# Antibody substitutions against a dioxygenase ferredoxin

The surface this antibody covers is a patch of strands and loops that mixes aromatic rings, prolines and glutamates. It belongs to the ferredoxin subunit of the bifunctional 3-phenylpropionate/cinnamic acid dioxygenase from Pseudonocardiaceae. All structures and outcomes here come from computer prediction and assessment of the interface, not from measurement.

Target sequence: MIRLCSVDDIPAGEGLRVLAPTPLAVFQVEGEVFVIDDACSHQAASLSDGYLEGCWVECPLHEAFFSLRTGEPSGPPAKKPVRTYPAMVSDGAVYAEITVDAGVAAVDQVAVA

Starting antibody Fv: VH: QVQLQESGPGLVKPSETLSLTCTVSGFSPNSYNVHWVRQAPGKGLEWLGVILRDGSTYYNTPFTSRLTISVDTSKNQFSLKLSSVTAADTAVYYCARSFQSPFDHWGQGTLVTVSS VL: EIVLTQSPDFQSVTPKEKVTITCRASQSVVRTLHWYQQKPDQSPKLLIKHASTLDSGIPSRFSGSGSGTDFTLTINSLEAEDAATYYCQQGFSYPWTFGQGTKLEIK

In silico complex, binder last:
Amino acid sequence: MIRLCSVDDIPAGEGLRVLAPTPLAVFQVEGEVFVIDDACSHQAASLSDGYLEGCWVECPLHEAFFSLRTGEPSGPPAKKPVRTYPAMVSDGAVYAEITVDAGVAAVDQVAVA
Amino acid sequence: QVQLQESGPGLVKPSETLSLTCTVSGFSPNSYNVHWVRQAPGKGLEWLGVILRDGSTYYNTPFTSRLTISVDTSKNQFSLKLSSVTAADTAVYYCARSFQSPFDHWGQGTLVTVSS
Amino acid sequence: EIVLTQSPDFQSVTPKEKVTITCRASQSVVRTLHWYQQKPDQSPKLLIKHASTLDSGIPSRFSGSGSGTDFTLTINSLEAEDAATYYCQQGFSYPWTFGQGTKLEIK
């Protein structure tokens, strides 16, 4: 579990962008915290900037919503889920289980190299 | 002040292409998504499609083969083309801007009649 | 496709009465349900966004409620200028859809 931020740093009604080590979006809804990838559509938009409606966040570009619980999109135009991370609050701080997916990380490293 | 205004010919012959322009002011065309909605006389509102601020488009299922939405950002203009029109395409056509899901600004609408 | 069904289709109403219009979605749209007013020969006007938030400049006699699949637009004391057609619209998933409309007329 990696410490991402203080709970008090999470804005009401929107997300907090945290680098750990990739950009993540942290949300709080009715006392529950959520951690997802921040990038929407190959980093064309930031989900931490998206409109928050219950446990769904709108991609500012696509006008599609993503579930904070599952990462699944509400439907078209979005087709691919965003990655979610198990998260918890301890001593007023948000922790998340950040695992570098070997497949995703390997693809990104090969593309850069 | 945000404004949208539709323009184009009010009469189009069957089988031809309906072509409309939406001229916008008060916002940058590449900062908001713009939709087209139509309303046949005495009928309800029908969503046609959208052009997203990155230039990608999504069309309602009945129109995927006939509809083209485009943008010219240098002219602050969006365009709608609907090919192979019939009398069923007679409607008032609106362009509208979305913000956080609702249509927050609408054009005044332009009536297009499809008639021989 | 998410189908929105409004009720009633038409209602003749007396000024100062309370009016209730419903919108039912075929699947959950969370709170991404918006209401528009359209007067004859005019473009639609946004009244209520996100189920319950009044748009700027909309009179407080209008209110909205609901989430998920069942939504309500209420006019608490009808004014003569409220005679119009009212539409609900979901913006949760493409294709975006409208209800069939509810026409209010003054008796």
């Amino acid at each position: 579990m990696i410490r991402l931020c203080s709970v008090d740093d999470i804005p009401a009604g929107e997300g907090l962008r945290v680098l750990a080590p990739t950009p993540l979006a942290v949300f709080q809804v009715e006392g529950e915290v959520f951690v997802i990838d921040d990038a929407c559509s190959h980093q064309a938009a930031s989900l931490s900037d998206g409109y928050l409606e219950g446990c769904w966040v709108e991609c500012p570009l696509h006008e599609a919503f993503f579930s904070l619980r599952t990462g699944e999109p509400s439907g078209p135009p979005a087709k691919k889920p965003v990655r979610t991370y198990p998260a918890m609050v301890s001593d007023g701080a948000v922790y998340a289980e950040i695992t570098v997916d070997a497949g995703v990380a390997a693809v990104d490293q090969v593309a850069v190299a | 002040q945000v404004q949208l205004q539709e323009s184009g010919p009010g009469l189009v012959k069957p089988s031809e292409t309906l072509s409309l322009t939406c001229t916008v002011s008060g916002f940058s065309p590449n900062s908001y998504n713009v939709h087209w909605v139509r309303q046949a006389p005495g009928k309800g509102l029908e969503w046609l499609g959208v052009i997203l601020r990155d230039g990608s488009t999504y069309y309602n299922t009945p129109f995927t083969s006939r509809l083209t939405i485009s943008v010219d950002t240098s002219k602050n203009q969006f365009s709608l083309k609907l090919s192979s029109v019939t009398a069923a395409d007679t409607a008032v056509y609106y362009c509208a801007r979305s913000f956080q899901s609702p249509f927050d600004h609408w054009g005044q609408g332009t009536l297009v009649t499809v008639s021989s | 496709e998410i189908v929105l069904t409004q009720s009633p289709d038409f209602q003749s109403v007396t000024p100062k009465e309370k009016v209730t219009i419903t919108c039912r979605a075929s699947q959950s749209v969370v709170r991404t349900l918006h209401w528009y007013q359209q007067k004859p020969d005019q473009s639609p006007k946004l009244l209520i966004k996100h189920a319950s938030t009044l748009d700027s400049g909309i009179p407080s006699r209008f209110s909205g409620s609901g989430s998920g699949t069942d939504f309500t637009l209420t006019i608490n004391s009808l004014e003569a200028e409220d005679a119009a057609t009212y539409y609900c619209q979901q913006g949760f998933s493409y294709p975006w859809t409208f209800g069939q409309g509810t026409k209010l007329e003054i008796k």

Residues are numbered sequentially along each chain, not by an antibody convention, and those of the binder are marked heavy or light.

In the starting model, the heavy chain meets the target loop from Pro60 to His62, while the light chain covers target Trp56, Phe65 and the stretch from Ser74 to Pro77. Both chains converge on target Glu63. Each step modifies the running best, initially the starting design, and is compared with it.

## Step 1: light T32V

Light T32V, in CDR-L1, increases predicted affinity and is carried forward. Both threonine and valine rest against target Phe65, but valine replaces a hydroxyl with a methyl, which probably suits the nonpolar ring better. Light Tyr94 also gains a hydrogen bond to the backbone of target His62, so part of the benefit may be indirect.

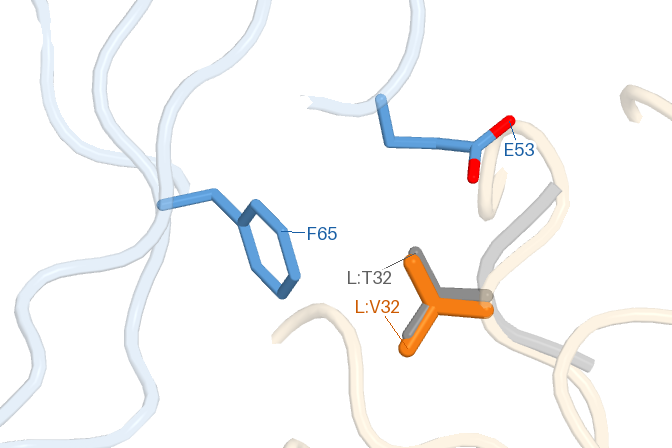
Light T32V near target Glu53 and Phe65, with the old side chain gray, the new one orange and target residues blue. Throughout, dashed lines are the polar contacts of just the one model drawn; the description keeps to bonds found in a majority of the models.

## Step 2: heavy Y58L

With heavy Y58L, in CDR-H2, predicted affinity decreases, and the running best stands. Tyrosine lies against target Pro76, and leucine reaches Pro77 as well, as does heavy Leu52. However, light Tyr94 loses its own contact with that proline and its bond to target His62. In this setting, the disturbance seems to outweigh the added packing.

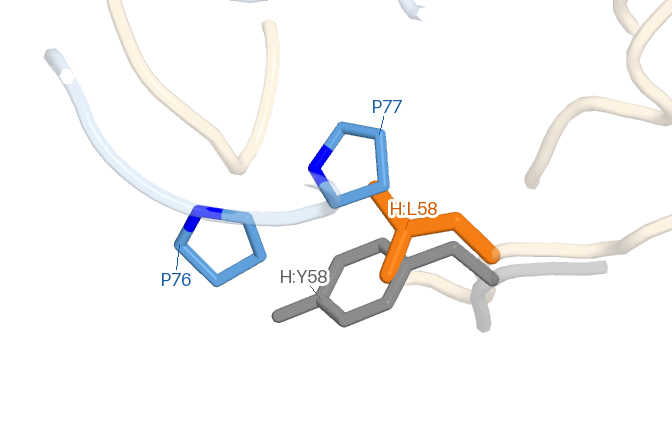
Heavy Y58L beside target Pro76 and Pro77.

## Step 3: heavy D54T and Y58P

Combining heavy D54T and Y58P in CDR-H2 decreases predicted affinity, so neither is kept. Heavy Asp54 sits against target Leu61, whereas threonine only grazes Leu61 and His62. Heavy position 58 trades target Pro76 for Pro77. Looser packing or proline's backbone restriction could be responsible, and the pair does not separate them.

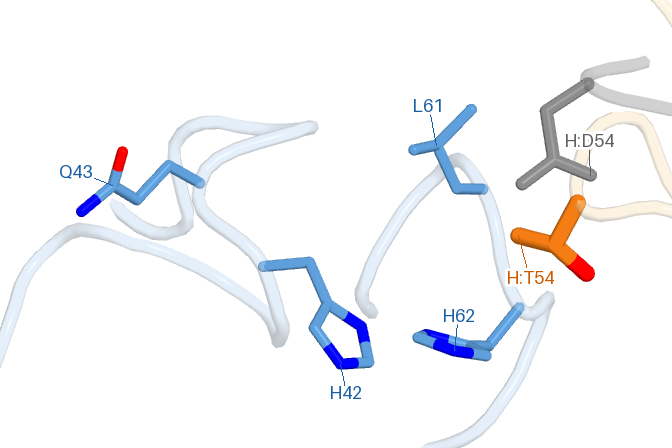
Heavy D54T with target His42, Gln43, Leu61 and His62.

## Step 4: light W96S

Light W96S, in CDR-L3, decreases predicted affinity sharply and is discarded. Tryptophan lies against target Glu63, and serine is probably too small to fill its space. The variant cannot be placed reliably on the target, so its contacts are unknown.

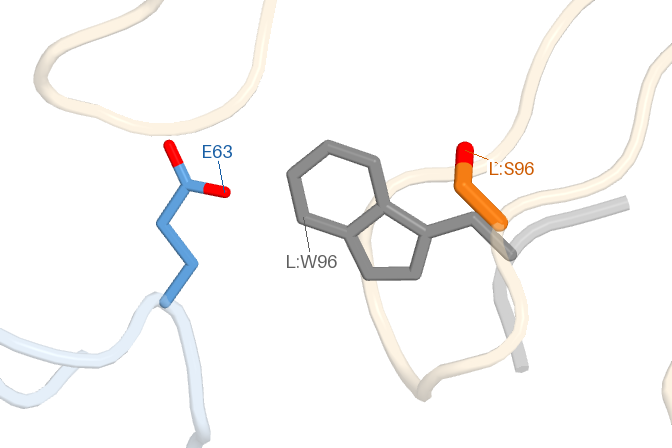
Light W96S and target Glu63.

## Step 5: heavy Q100R

Heavy Q100R, in CDR-H3, leaves predicted affinity about the same, and glutamine stays. Both side chains contact target Tyr51, although the arginine variant lacks the hydrogen bond from this position's backbone to target Glu63. Adding positive charge near an acidic surface brings no evident net benefit here.

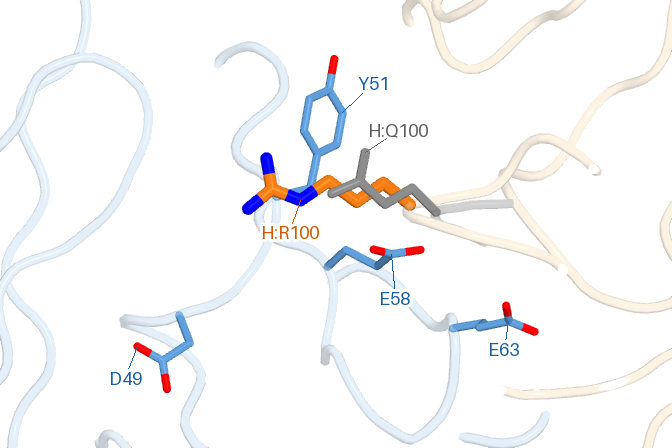
Heavy Q100R among target Asp49, Tyr51, Glu58 and Glu63.

## Step 6: heavy H35R and light V32P

When heavy H35R in CDR-H1 accompanies light V32P, predicted affinity decreases greatly, and both are dropped. Beforehand, heavy His35 just brushes target Glu63 and light Val32 meets target Phe65. The new complex is too uncertain to interpret. Arginine might crowd the junction of the two chains, or proline might distort CDR-L1.

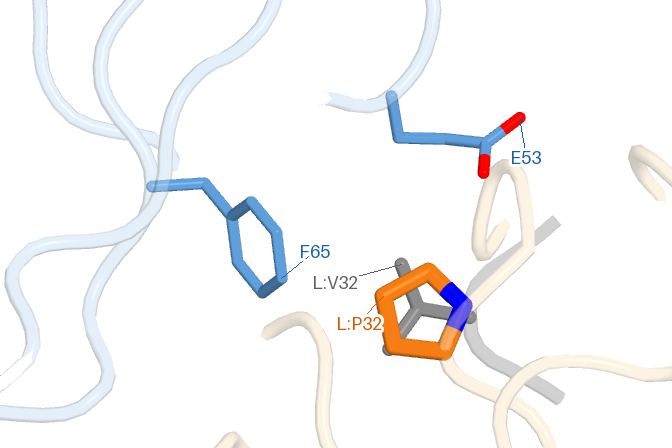
Light V32P with target Glu53 and Phe65.

## Step 7: light S93D

Light S93D, in CDR-L3, decreases predicted affinity and is not retained. Serine hydrogen-bonds to the backbone of target Ser74, while aspartate bonds to that of Gly75. The shifted bond may be less favorable, or the negative charge may be unwelcome on an already acidic target.

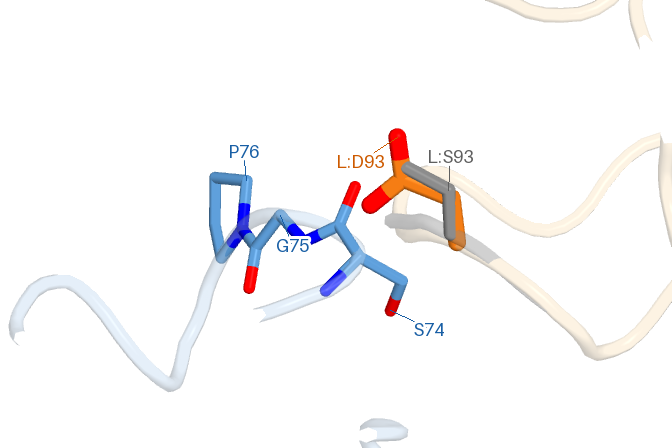
Light S93D beside target Ser74, Gly75 and Pro76.

## Step 8: heavy Q100K and light W96Y

Pairing heavy Q100K with light W96Y decreases predicted affinity, leaving the running best unchanged. Tyrosine keeps tryptophan's contact with target Glu63 and adds a hydrogen bond. Lysine moves to target Pro60, giving up Tyr51 and the backbone bond to Glu63.

Elsewhere, heavy Leu52 gains target Pro77, but heavy Asp54 leaves target Leu61, and light Ser93 and Tyr94 lose their bonds to the target backbone. These scattered losses plausibly explain the decrease, though neither substitution can be singled out.

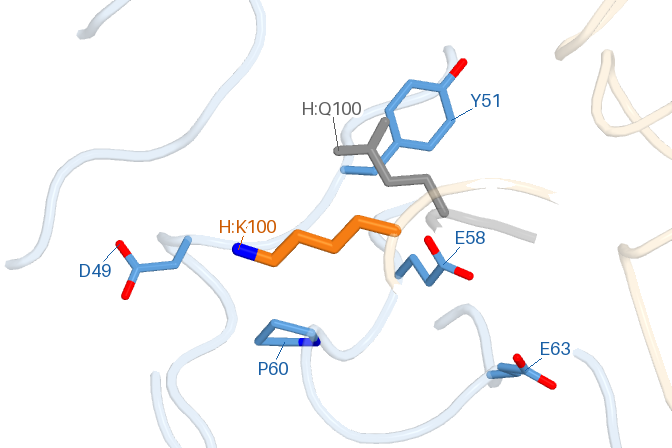
Heavy Q100K with target Asp49, Tyr51, Glu58, Pro60 and Glu63.

## Step 9: light Y94F and W96R

With light Y94F and W96R together, predicted affinity decreases, and the pair is set aside. Arginine forms a salt bridge with target Glu63 and bonds to its backbone, where tryptophan offers only packing. Phenylalanine still covers target Pro76 and Pro77 but lacks the hydroxyl that bonds to the His62 backbone. Light Ser93 also exchanges its bond to target Ser74 for simple contact. The new charge pair apparently fails to repay these losses.

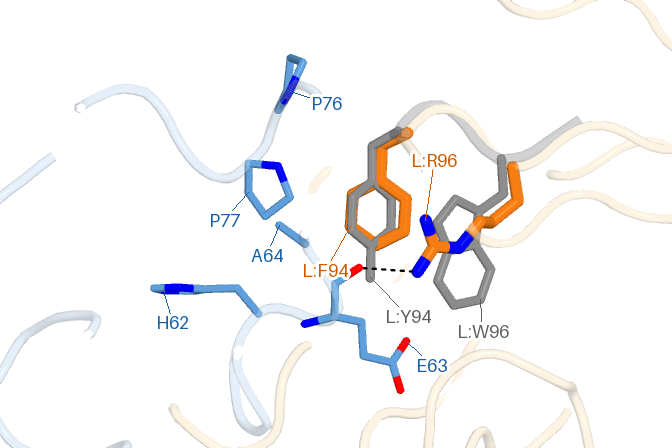
Light Y94F and W96R with target His62, Glu63, Ala64, Pro76 and Pro77.

## Step 10: light F92A and S93Q

Light F92A and S93Q, neighbors in CDR-L3, jointly decrease predicted affinity and are not kept. Alanine preserves the backbone bond to target Ser74 but loses phenylalanine's packing against Trp56, Phe65 and Ser74. Glutamine keeps serine's bond and adds contact with target Gly75 and Pro76.

Heavy Tyr58 also leaves target Pro76, and light Tyr94 touches target Glu63 while losing its His62 bond. Removing the aromatic ring is a likely cost, but it is not isolated.

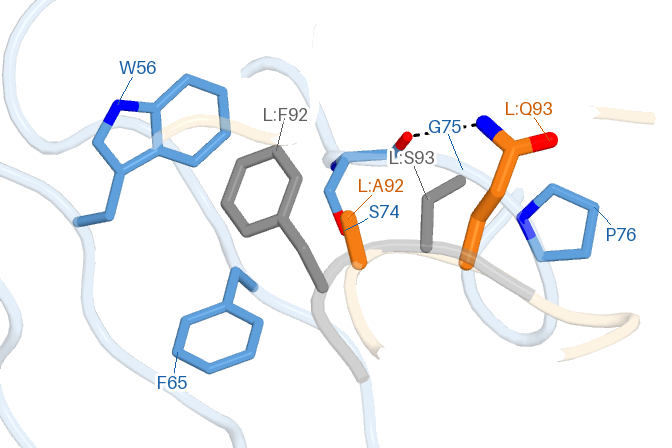
Light F92A and S93Q with target Trp56, Phe65, Ser74, Gly75 and Pro76.

## Step 11: heavy L52F

Heavy L52F, in CDR-H2, brings a large increase in predicted affinity and joins the running best. Leucine contacts target His62, while phenylalanine spans both His62 and Pro77. Flat aromatic faces pack well against histidine and proline rings, and bridging these two target loops probably accounts for the gain.

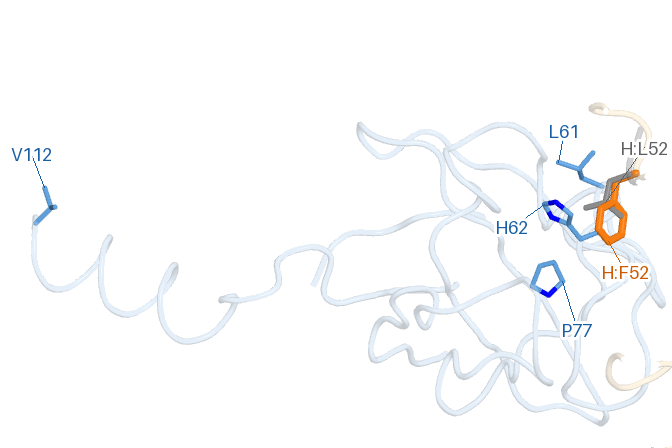
Heavy L52F with target Leu61, His62, Pro77 and Val112.

## Step 12: heavy P102R and light V30I

With heavy P102R in CDR-H3 and light V30I in CDR-L1, predicted affinity increases, and both are carried forward. In the preceding design, light Val30 contacts target Trp56; the longer isoleucine also reaches Glu53.

Neither proline nor arginine at heavy 102 touches the target consistently. Yet the backbone of heavy Phe99 now hydrogen-bonds to target Glu63, and heavy Ser101 bonds to target Glu58. Replacing proline may let the loop settle differently, although the share due to each substitution is unknown.

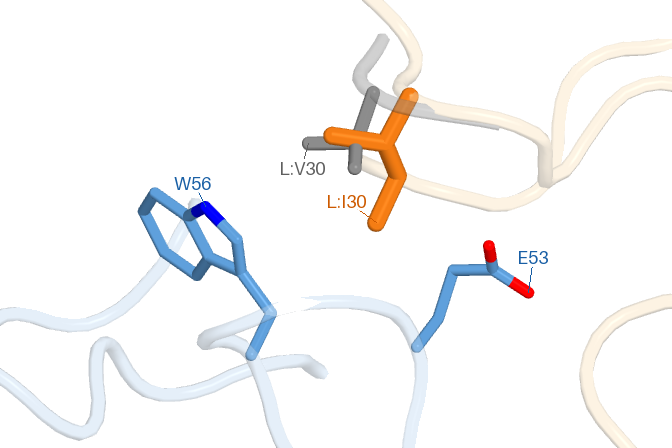
Light V30I beside target Glu53 and Trp56.

## Step 13: heavy Y58L and light W96R

Heavy Y58L combined with light W96R increases predicted affinity, and the pair is retained. Leucine maintains tyrosine's contact with target Pro76, while arginine replaces tryptophan's packing with a hydrogen bond to the target Glu63 backbone. Light Ile30 gains target Phe65, and light Ser93 settles against target Ser74. Heavy Asn33 and Phe99 lose bonds to target Glu63, and heavy Ser101 loses its backbone bond to target Glu58.

This mixed exchange does not clearly explain the gain. Y58L alone lowers predicted affinity in step 2, as does W96R with Y94F in step 9. The surroundings may matter: heavy Phe52 is now present, and arginine is accompanied by light Tyr94.

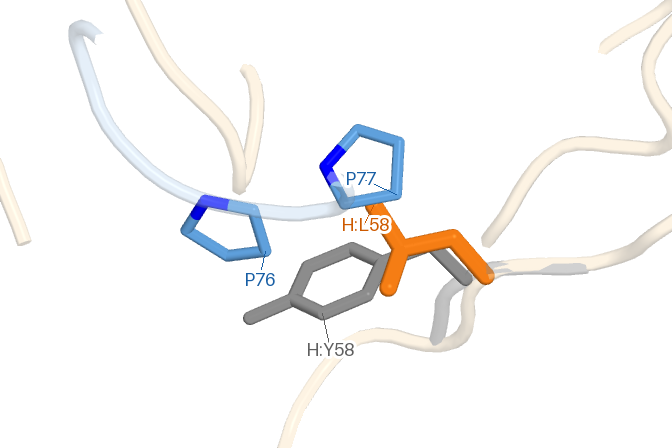
Heavy Y58L near target Pro76 and Pro77.

## Step 14: heavy S56D and S98A

After heavy S56D in CDR-H2 and S98A in CDR-H3, predicted affinity is essentially unchanged, so both serines remain. Aspartate loses a marginal contact with target His62, and alanine gives up a hydrogen bond to target Glu63, which it only skims. The backbone of heavy Ser101 gains a bond to that glutamate, perhaps compensating.

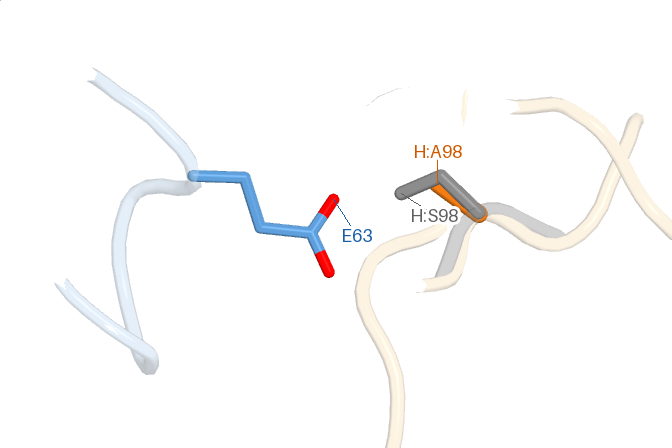
Heavy S98A and target Glu63.

## Step 15: heavy F99Y and light Y94W

Heavy F99Y, in CDR-H3, together with light Y94W decreases predicted affinity, and neither is adopted. Either ring at heavy 99 scarcely reaches target Glu63. Tryptophan keeps tyrosine's contacts with target His62, Pro76 and Pro77 and adds a bond to the Glu63 backbone.

Heavy Asn33 and Asp54 gain hydrogen bonds too, but heavy Phe52 loses target Pro77, heavy Arg53 loses its bond to target Pro60, and heavy Leu58 shifts from target Pro76 to Pro77. The bulkier indole may displace CDR-H2, though the pair leaves this unproven.

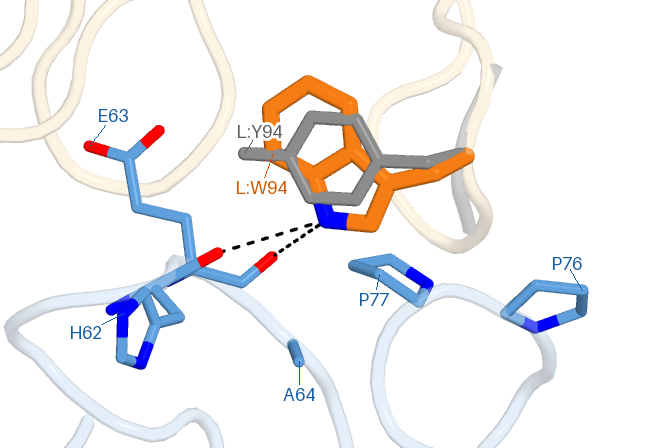
Light Y94W with target His62, Glu63, Ala64, Pro76 and Pro77.

## The resulting design

The overall best is the design from step 13, with predicted affinity far above the start. It carries heavy L52F, Y58L and P102R and light V30I, T32V and W96R.

Final sequences: VH: QVQLQESGPGLVKPSETLSLTCTVSGFSPNSYNVHWVRQAPGKGLEWLGVIFRDGSTLYNTPFTSRLTISVDTSKNQFSLKLSSVTAADTAVYYCARSFQSRFDHWGQGTLVTVSS VL: EIVLTQSPDFQSVTPKEKVTITCRASQSVIRVLHWYQQKPDQSPKLLIKHASTLDSGIPSRFSGSGSGTDFTLTINSLEAEDAATYYCQQGFSYPRTFGQGTKLEIK

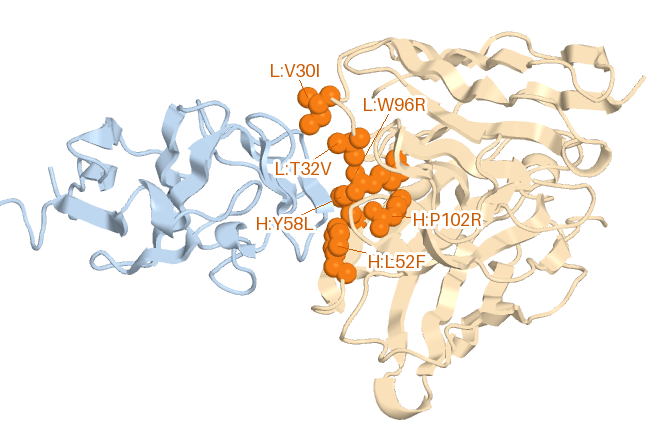
The whole final complex, with the target pale blue, the binder pale orange and side chains that differ from the start as orange spheres.

## What this target wants from a binder

The predictions favor nonpolar side chains over the target's rings. The clearest cases are phenylalanine at heavy 52, bridging target His62 and Pro77, and valine at light 32, against target Phe65. Light Phe92 and Ile30 cover target Trp56 and Phe65, although their support comes from paired substitutions.

They also favor hydrogen bonds to the target backbone: heavy Arg53 to Pro60, heavy Asn33 to Leu61, light Tyr94 to His62 and light Arg96 to Glu63. Tyrosine at light 94 appears to balance bonding with ring size. Light Arg96 and heavy Leu58 are supported only together, in the final setting, while heavy 56, 98 and 100 tolerate some change.

The predictions argue against serine at light 96 and aspartate at light 93. Less certainly, they disfavor shrinking light 92, enlarging light 94, or placing proline at heavy 58 or light 32. An added contact is best judged together with whatever its neighbors lose.